# Designing a minibinder for a pentatricopeptide repeat protein

How should a small helical protein cover a surface that mixes oily side chains with charged ones? On this target, a pentatricopeptide repeat-containing protein from rosids, the site is mostly helical, with aromatic and aliphatic groups among arginines and acids. Burying nonpolar surface is generally favorable, but taking water away from a charge is costly unless a partner replaces it.

Target sequence: MPEHATRIYKKMIQNGVEPSIHTFNMMMKSYFMARNYEMGRAVWEEMMKRGICPGDNSYTVLIRGLIGEGKSRGV

Starting binder, 88 residues: MEEERLREELEEVLVKVLNGDSEAEKEVKERLKGYSPSQVLSYFAYFIVVLGEMIKKNDGGIDEETIERVEQFIIKVLKSYFKNYLKA

Computed backbone of the complex, before any changes:
Amino acid sequence: MPEHATRIYKKMIQNGVEPSIHTFNMMMKSYFMARNYEMGRAVWEEMMKRGICPGDNSYTVLIRGLIGEGKSRGV
Amino acid sequence: MEEERLREELEEVLVKVLNGDSEAEKEVKERLKGYSPSQVLSYFAYFIVVLGEMIKKNDGGIDEETIERVEQFIIKVLKSYFKNYLKA
């Protein structure tokens, strides 16, 4: 699942296309849903590094991922 | 900071958040000064661990609306941190 989103992202970068906020949100959500919390957080950090301003959906995806991570560490 | 000390600090902050004490936001923002984005995300992941522990101790006495208040608190602080991060 997250492999498809990651492939699209890499293709966009190779072609000089700047990924949109929706691309980052989709990748981040895909990693969090797969319980790959490290990669989900890495997507957020890449978005920040590129100076892309998060929207409300970006924060919703992030907090849901952090909640999932916290529950997996506590349970 | 030792994980035990951080957990105790987070328990105190969470009590303040649940009581609507505005000091909690100031304390967390001060704590996060100098944190990297990775450290901020790790901090809030652990914040949620501590919340889950407090819910278990209260035998599920904390209602859904109160839990949403904590989530909104985290979002508010994250927005403040990352908006300032993007200005730098």
């Amino acid at each position: 699942m997250p492999e498809h989103a990651t492939r699209i992202y890499k293709k966009m970068i190779q072609n000089g296309v700047e990924p949109s906020i929706h691309t980052f949100n989709m990748m981040m959500k895909s990693y969090f849903m797969a319980r790959n919390y490290e990669m989900g957080r890495a997507v957020w950090e890449e978005m920040m590094k590129r100076g892309i301003c998060p929207g409300d959906n970006s924060y919703t995806v992030l907090i849901r991922g952090l909640i999932g991570e916290g529950k997996s560490r506590g349970v | 900071m030792e994980e035990e000390r951080l957990r105790e600090e987070l328990e105190e902050v969470l009590v303040k958040v649940l009581n609507g004490d505005s000091e909690a936001e100031k304390e967390v923002k001060e704590r996060l000064k100098g944190y990297s984005p990775s450290q901020v995300l790790s901090y809030f992941a652990y914040f949620i661990v501590v919340l889950g522990e407090m819910i278990k101790k209260n035998d599920g006495g904390i209602d859904e609306e109160t839990i949403e208040r904590v989530e909104q608190f985290i979002i508010k602080v994250l927005k403040s941190y990352f908006k300032n991060y993007l200005k730098a």

The binder meets the target through its third and fourth helices, and each trial edits the best design so far. All structures and binding effects here are computed, not measured.

1. Does changing binder Ile48 to Leu and Gly52 to Phe leave binding unchanged? Result: No, predicted binding goes up. Gly52 has no lasting contact, whereas the new ring lies against target Ile67, Gly70 and Lys71. Leu48 keeps target Leu66 and Ile67 but lets go of Gly70. A ring plausibly suits the space over a target glycine, though the edits are not tested separately. Both carry forward.

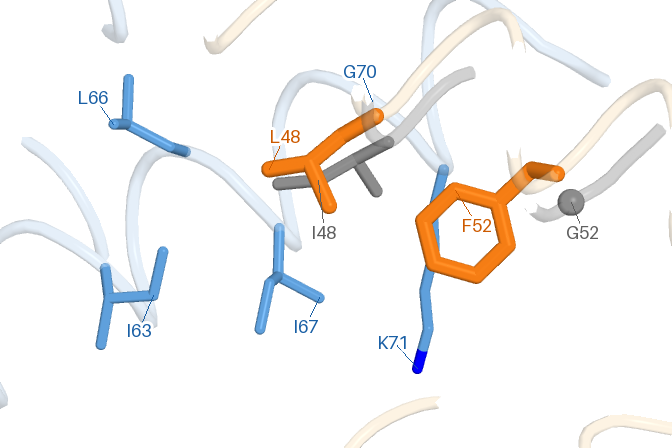
Binder Ile48 to Leu and Gly52 to Phe near target Leu66, Ile67, Gly70 and Lys71, with old side chains gray, new ones orange and target residues blue. Only one of the repeated predictions is pictured each time, with dashes for its possible hydrogen bonds; the text follows the consensus of the predictions, so the two can differ.

2. Which way does affinity move with binder Ala45 to Lys and Leu78 to Phe? Result: Downward, in the prediction. Lys45 replaces a lightly touching methyl with a positive charge near target Arg41, which may repel it. Position 78 extends from target Tyr59 to Trp44, Leu62 and Ile63, but binder Leu41 loses target Trp44, suggesting crowding. Neither edit is kept.

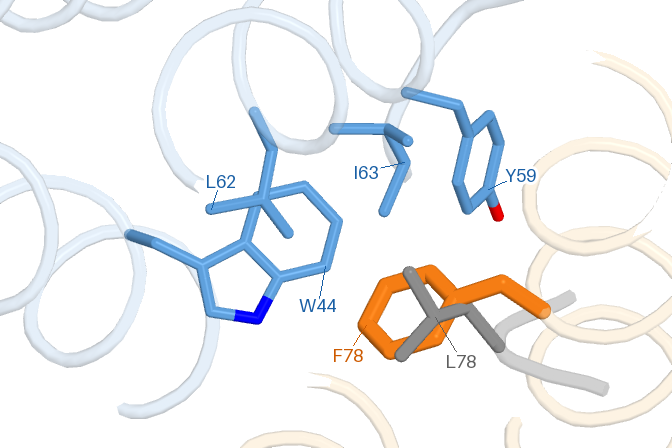
Binder Leu78 to Phe with target Trp44, Tyr59, Leu62 and Ile63.

3. What is the outcome of binder Phe44 to Tyr, Ile67 to Ser and Tyr85 to Arg? Result: Greatly impaired predicted binding. Beforehand, Tyr85 rests against target Met48, Phe44 grazes target Leu66, and binder Ile67 has no stable partner. The edited binder cannot be placed reliably on the target, so contacts cannot explain the loss. The edits are dropped.

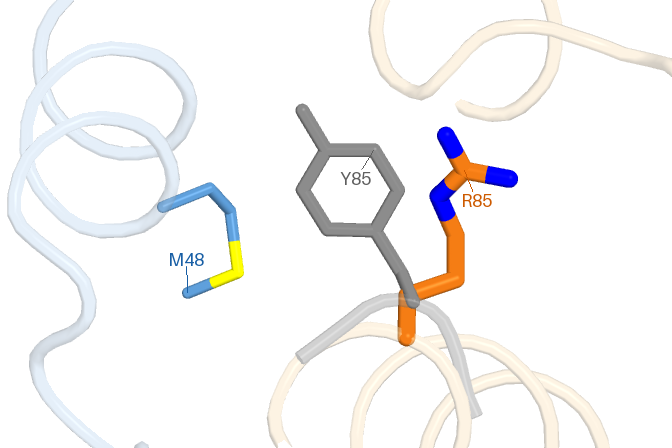
Binder Tyr85 to Arg with target Met48.

4. Does changing binder Leu41 to Gln and Leu48 back to Ile leave binding unchanged? Result: No, predicted binding falls sharply. Leu41 sits against target Arg41, Trp44 and Leu62, while Gln41 retains only the arginine. Ile48 keeps the same partners as leucine, so a polar amide in an oily spot is the likelier cause. Binder Tyr85 and Leu86 also lose target Met48. Both edits are discarded.

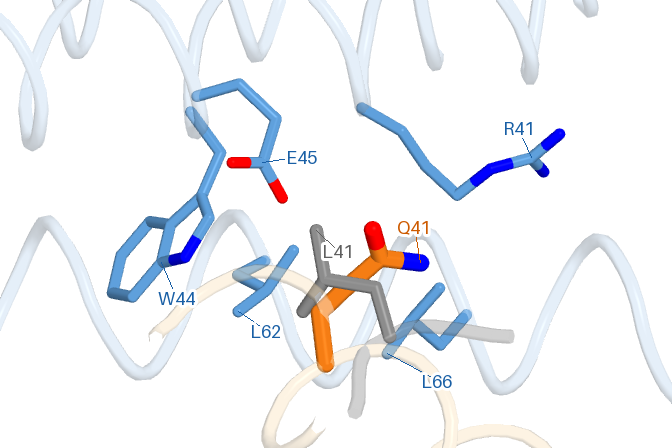
Binder Leu41 to Gln with target Arg41, Trp44 and Leu62.

5. Where does affinity go with binder Ser42 to Asp and Leu78 to Tyr? Result: Far downward, as modelled. Position 42 only brushes target Arg41 either way. Tyr78 keeps target Tyr59, adds Leu62 and Ile63, and hydrogen bonds to Trp44. However, the binder's end loses target Met48 and Gly51, so the ring may displace the fourth helix. Neither edit stays.

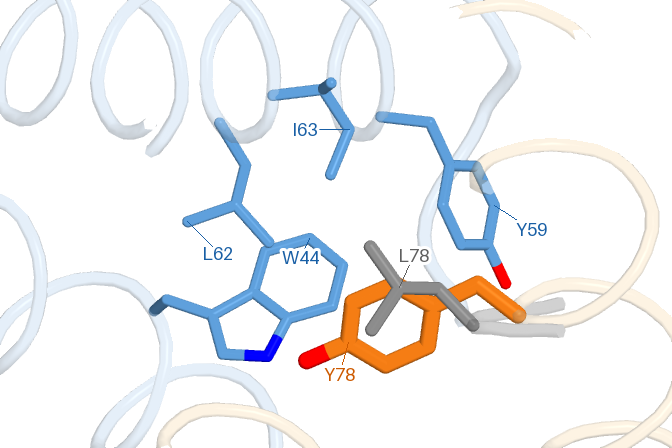
Binder Leu78 to Tyr with target Trp44, Tyr59, Leu62 and Ile63.

6. How does binding fare with binder Leu41 to Val, Val49 to Ser and Phe52 to Leu? Result: Predicted binding is impaired. Val41 trades target Trp44 for Leu66, Ser49 loses target Arg73, and Leu52 no longer reaches target Ile67. Every side chain shrinks, probably leaving less nonpolar surface covered. The set is rejected.

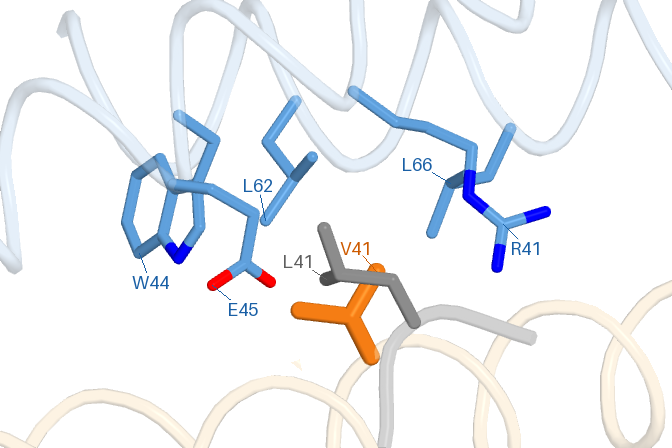
Binder Leu41 to Val with target Arg41, Trp44, Leu62 and Leu66.

7. Is binding unchanged by binder Ser38 to Thr, Ala45 to Ser and Lys79 to Ser? Result: No, computed binding drops steeply. Thr38 and Ser45 turn light touches into hydrogen bonds with target Glu45 and Arg73, respectively. Ser79, however, gives up lysine's salt bridge to target Asp56 and most of its contact with Tyr59. The new bonds apparently cannot compensate, and the edits are dropped.

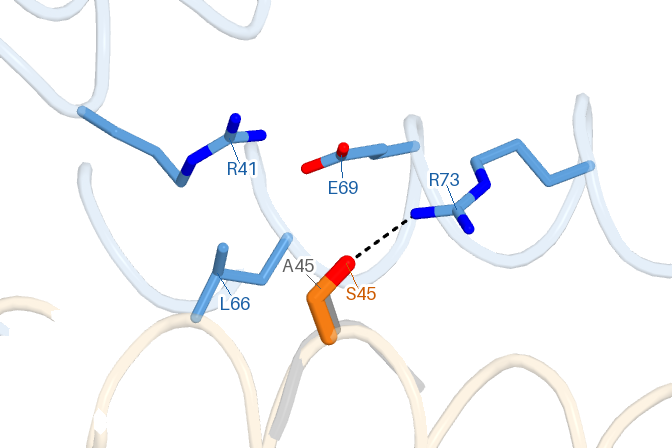
Binder Ala45 to Ser with target Arg41, Leu66, Glu69 and Arg73.

8. Which way does affinity move with binder Ile62 to Asp and Phe82 to Met? Result: Predicted affinity moves downward. Loop position 62 has no persistent target contact before or after. Met82 keeps target Trp44 and Met48 and adds Tyr59, but binder Tyr85 and Leu86 slip off Met48. The rigid ring may seat this helix end better. Neither edit is retained.

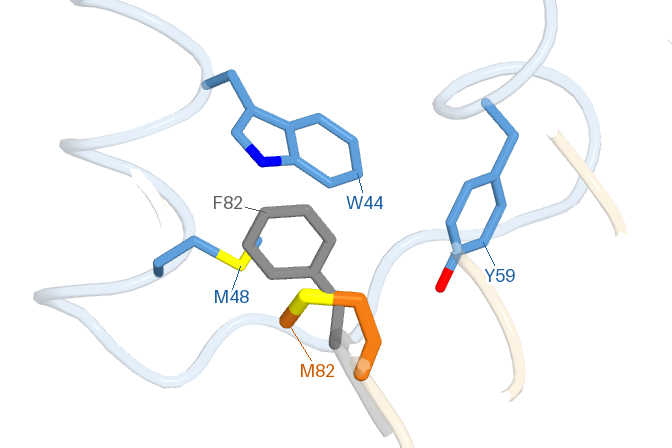
Binder Phe82 to Met with target Trp44, Met48 and Tyr59.

9. What comes of binder Val49 to Ser, Glu71 to Ser and Ile75 to Leu? Result: Improved predicted binding. Ser49 adds target Gly70 to the existing Arg73 contact, while Ser71 largely withdraws from target Ile63 and Ile67. Leu75 reaches target Tyr59 as well as Ile63, and binder Leu78 gains Ile63 too. Removing a charge from this oily patch may help, but no edit is isolated. All three carry forward.

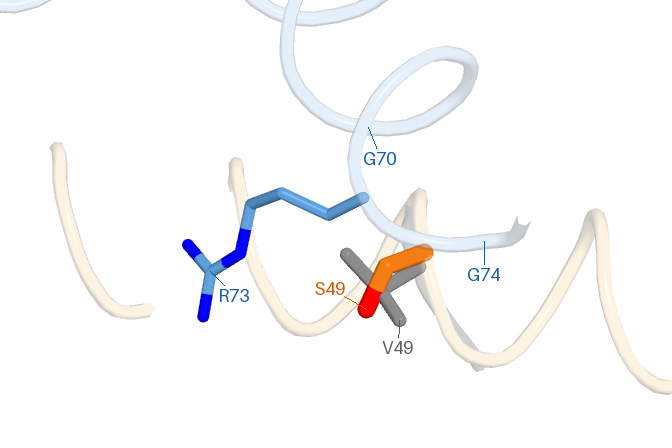
Binder Val49 to Ser with target Gly70, Arg73 and Gly74.

10. Does changing binder Leu48 to Phe and Leu78 to Met leave binding unchanged? Result: Yes, predicted binding is about the same. Both keep their partners, with Phe48 adding target Ile63 and Met78 adding target Leu62, while binder Ile74 loses target Ile63. This looks like one nonpolar arrangement replacing a comparable one. The best design so far stands.

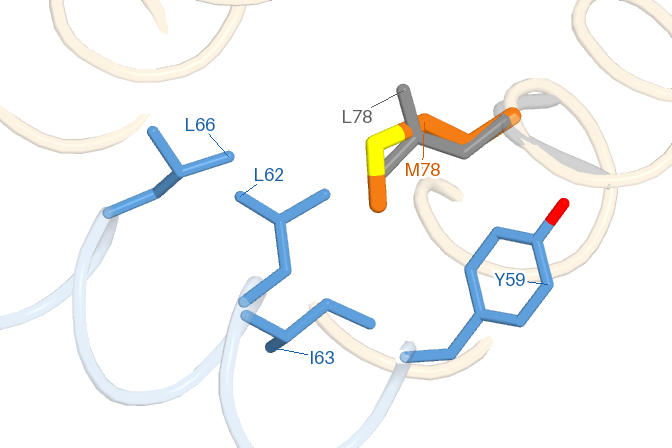
Binder Leu78 to Met with target Tyr59, Leu62, Ile63 and Leu66.

11. Where does affinity go with binder Ser71 to Asp and Leu86 to Gln? Result: Downward, as computed. Leu86 covers target Met48, Gly51 and Cys53. Gln86 keeps only Met48 of these, though it hydrogen bonds to the backbone of target Ile52. Asp71 grazes target Ile67, as serine does, but brings back a charge. Either edit could be costly, and neither is kept.

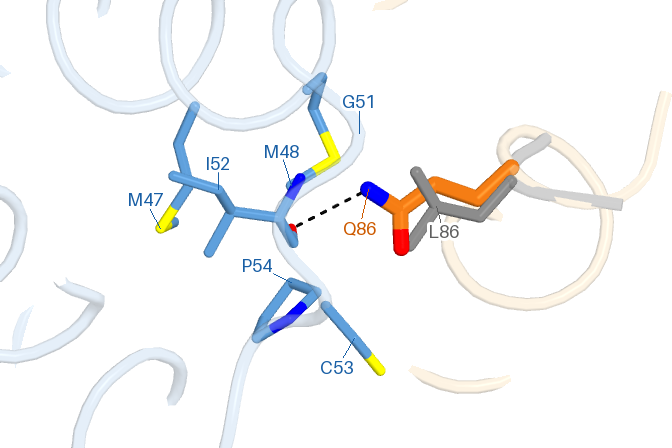
Binder Leu86 to Gln with target Met48, Gly51, Ile52 and Cys53.

12. What is the outcome of binder Glu3 to Arg, Glu11 to Arg and Leu78 to Met? Result: Essentially unchanged predicted binding. The charge reversals sit on the first helix and do not engage the target. Met78 keeps target Tyr59 and exchanges Ile63 for Leu62 and Leu66, again suggesting that a flexible nonpolar chain fits. The edits are not adopted.

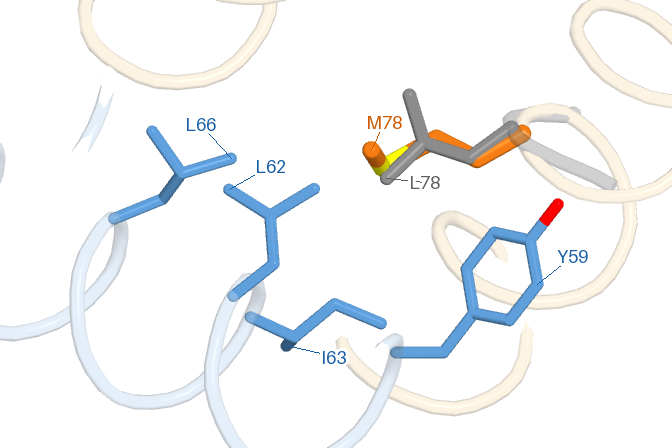
Binder Leu78 to Met beside target Tyr59, Leu62, Ile63 and Leu66.

13. Is binding unchanged by binder Glu3 to Arg and Leu48 to Phe? Result: Yes, roughly, in the prediction. Position 3 stays out of contact, and Phe48 meets target Leu66 and Ile67 just as leucine does. Binder Leu75 loses target Ile63. The extra bulk seems to offer little, and neither edit is kept.

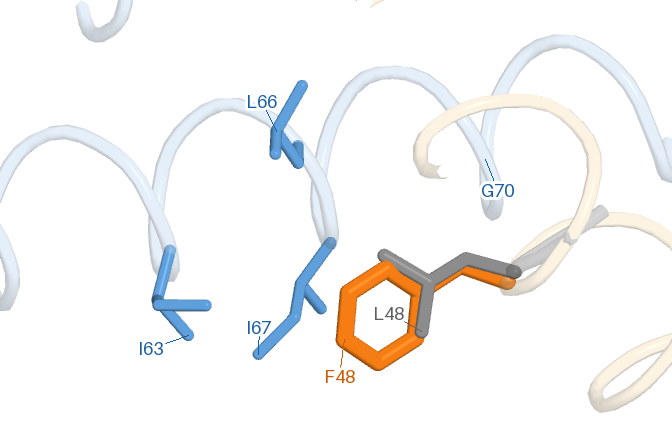
Binder Leu48 to Phe with target Ile63, Leu66, Ile67 and Gly70.

14. Which way does affinity move with binder Glu3 to Arg, Leu10 to Gln and Tyr46 to Leu? Result: Predicted affinity stays about where it is. Position 10 remains off the interface, and position 46 skims target Arg73 with either side chain. Arg3 now approaches that same arginine, with no evident net penalty. The best design so far remains.

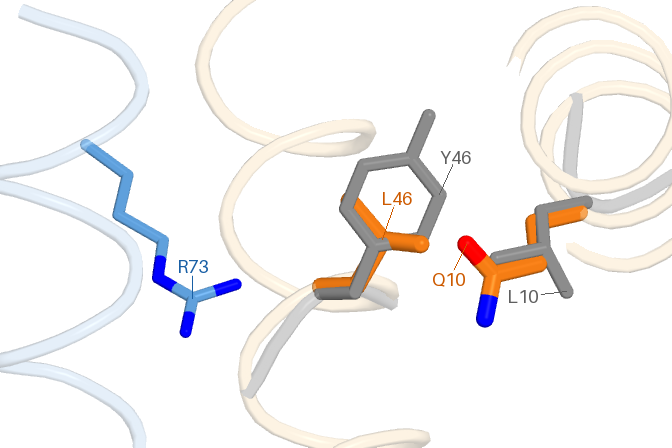
Binder Tyr46 to Leu and Leu10 to Gln with target Arg73.

15. How does binding fare with binder Ala45 to Ile, Ser49 to Glu and Lys56 to Asn? Result: Modelled binding is about unchanged. Ile45 extends beyond target Glu69 to Arg41, Leu66 and Arg73. Glu49 forms a salt bridge with target Arg73 but loses Gly70, and Asn56 gives up a faint touch on target Val75. The cost of shedding water may offset the gains. The edits are left out.

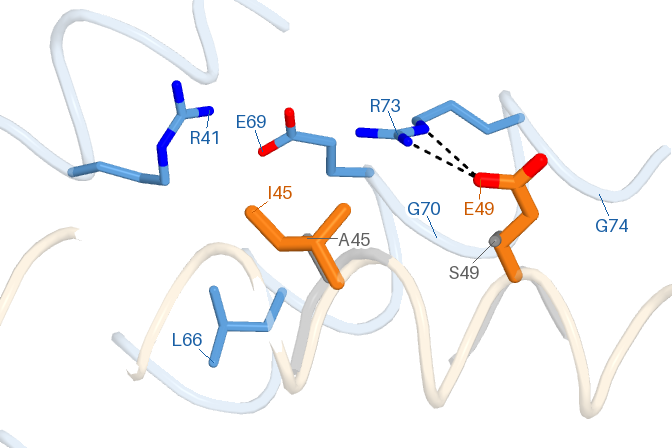
Binder Ala45 to Ile and Ser49 to Glu with target Arg41, Leu66, Glu69 and Arg73.

16. Does changing binder Ala45 to His, Lys56 to Val and Leu86 to Asn leave binding unchanged? Result: No, predicted binding goes far down. His45 still meets target Glu69, and Val56 loses only a glancing contact with target Val75. Asn86 leaves target Met48, Gly51 and Cys53 altogether, while binder Ser49 loses target Gly70. As with glutamine, losing leucine's coverage is a plausible cause. The edits are rejected.

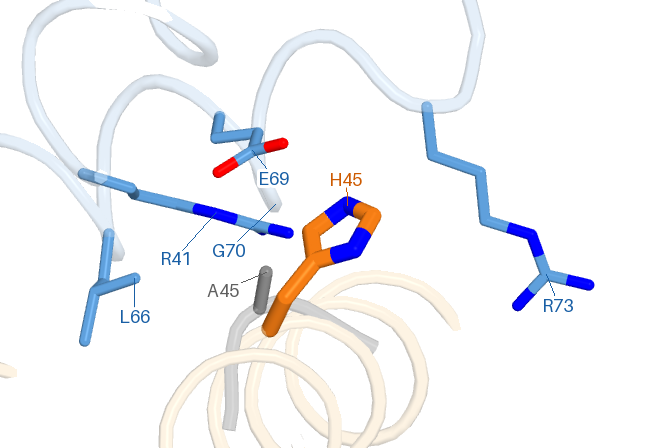
Binder Ala45 to His with target Arg41, Glu69, Gly70 and Arg73.

The overall best design comes from trial 9 and is predicted to bind far better than the start, with a confidently modelled interface. It carries Ile48 to Leu, Val49 to Ser, Gly52 to Phe, Glu71 to Ser and Ile75 to Leu.

Final binder: MEEERLREELEEVLVKVLNGDSEAEKEVKERLKGYSPSQVLSYFAYFLSVLFEMIKKNDGGIDEETIERVSQFILKVLKSYFKNYLKA

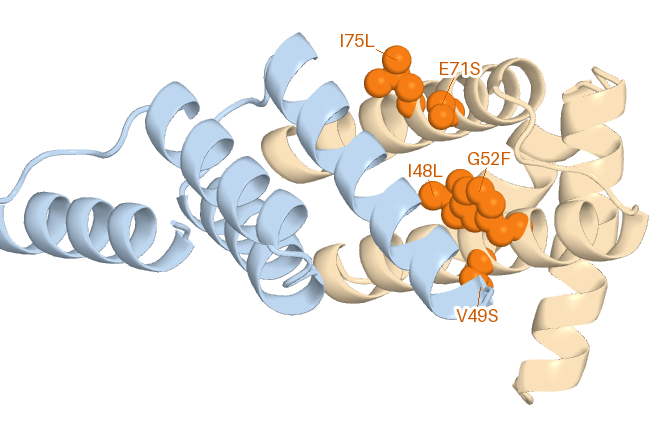
The final complex, with the target pale blue, the binder pale orange and side chains that differ from the start as orange spheres.

What does this target want? Because the edits come in groups, lessons about single positions are inferences. On the binder's third helix, the predictions favor leucine at 41 against target Trp44 and Leu62, leucine or phenylalanine at 48 against target Leu66 and Ile67, and an aromatic ring at 52 over target Gly70. Small residues suffice at binder positions 45 and 49.

On the fourth helix, they favor a small neutral residue at 71, with leucine at 75 and leucine or methionine at 78 around target Tyr59. Binder Lys79 supplies the charge for target Asp56, while binder Phe82, Tyr85 and Leu86 cover target Met48.

The predictions disfavor designs with polar amides at binder positions 41 or 86, aromatic rings at 78, or a lysine facing target Arg41. They favor keeping the nonpolar coverage and the Lys79 salt bridge over trading either for new hydrogen bonds.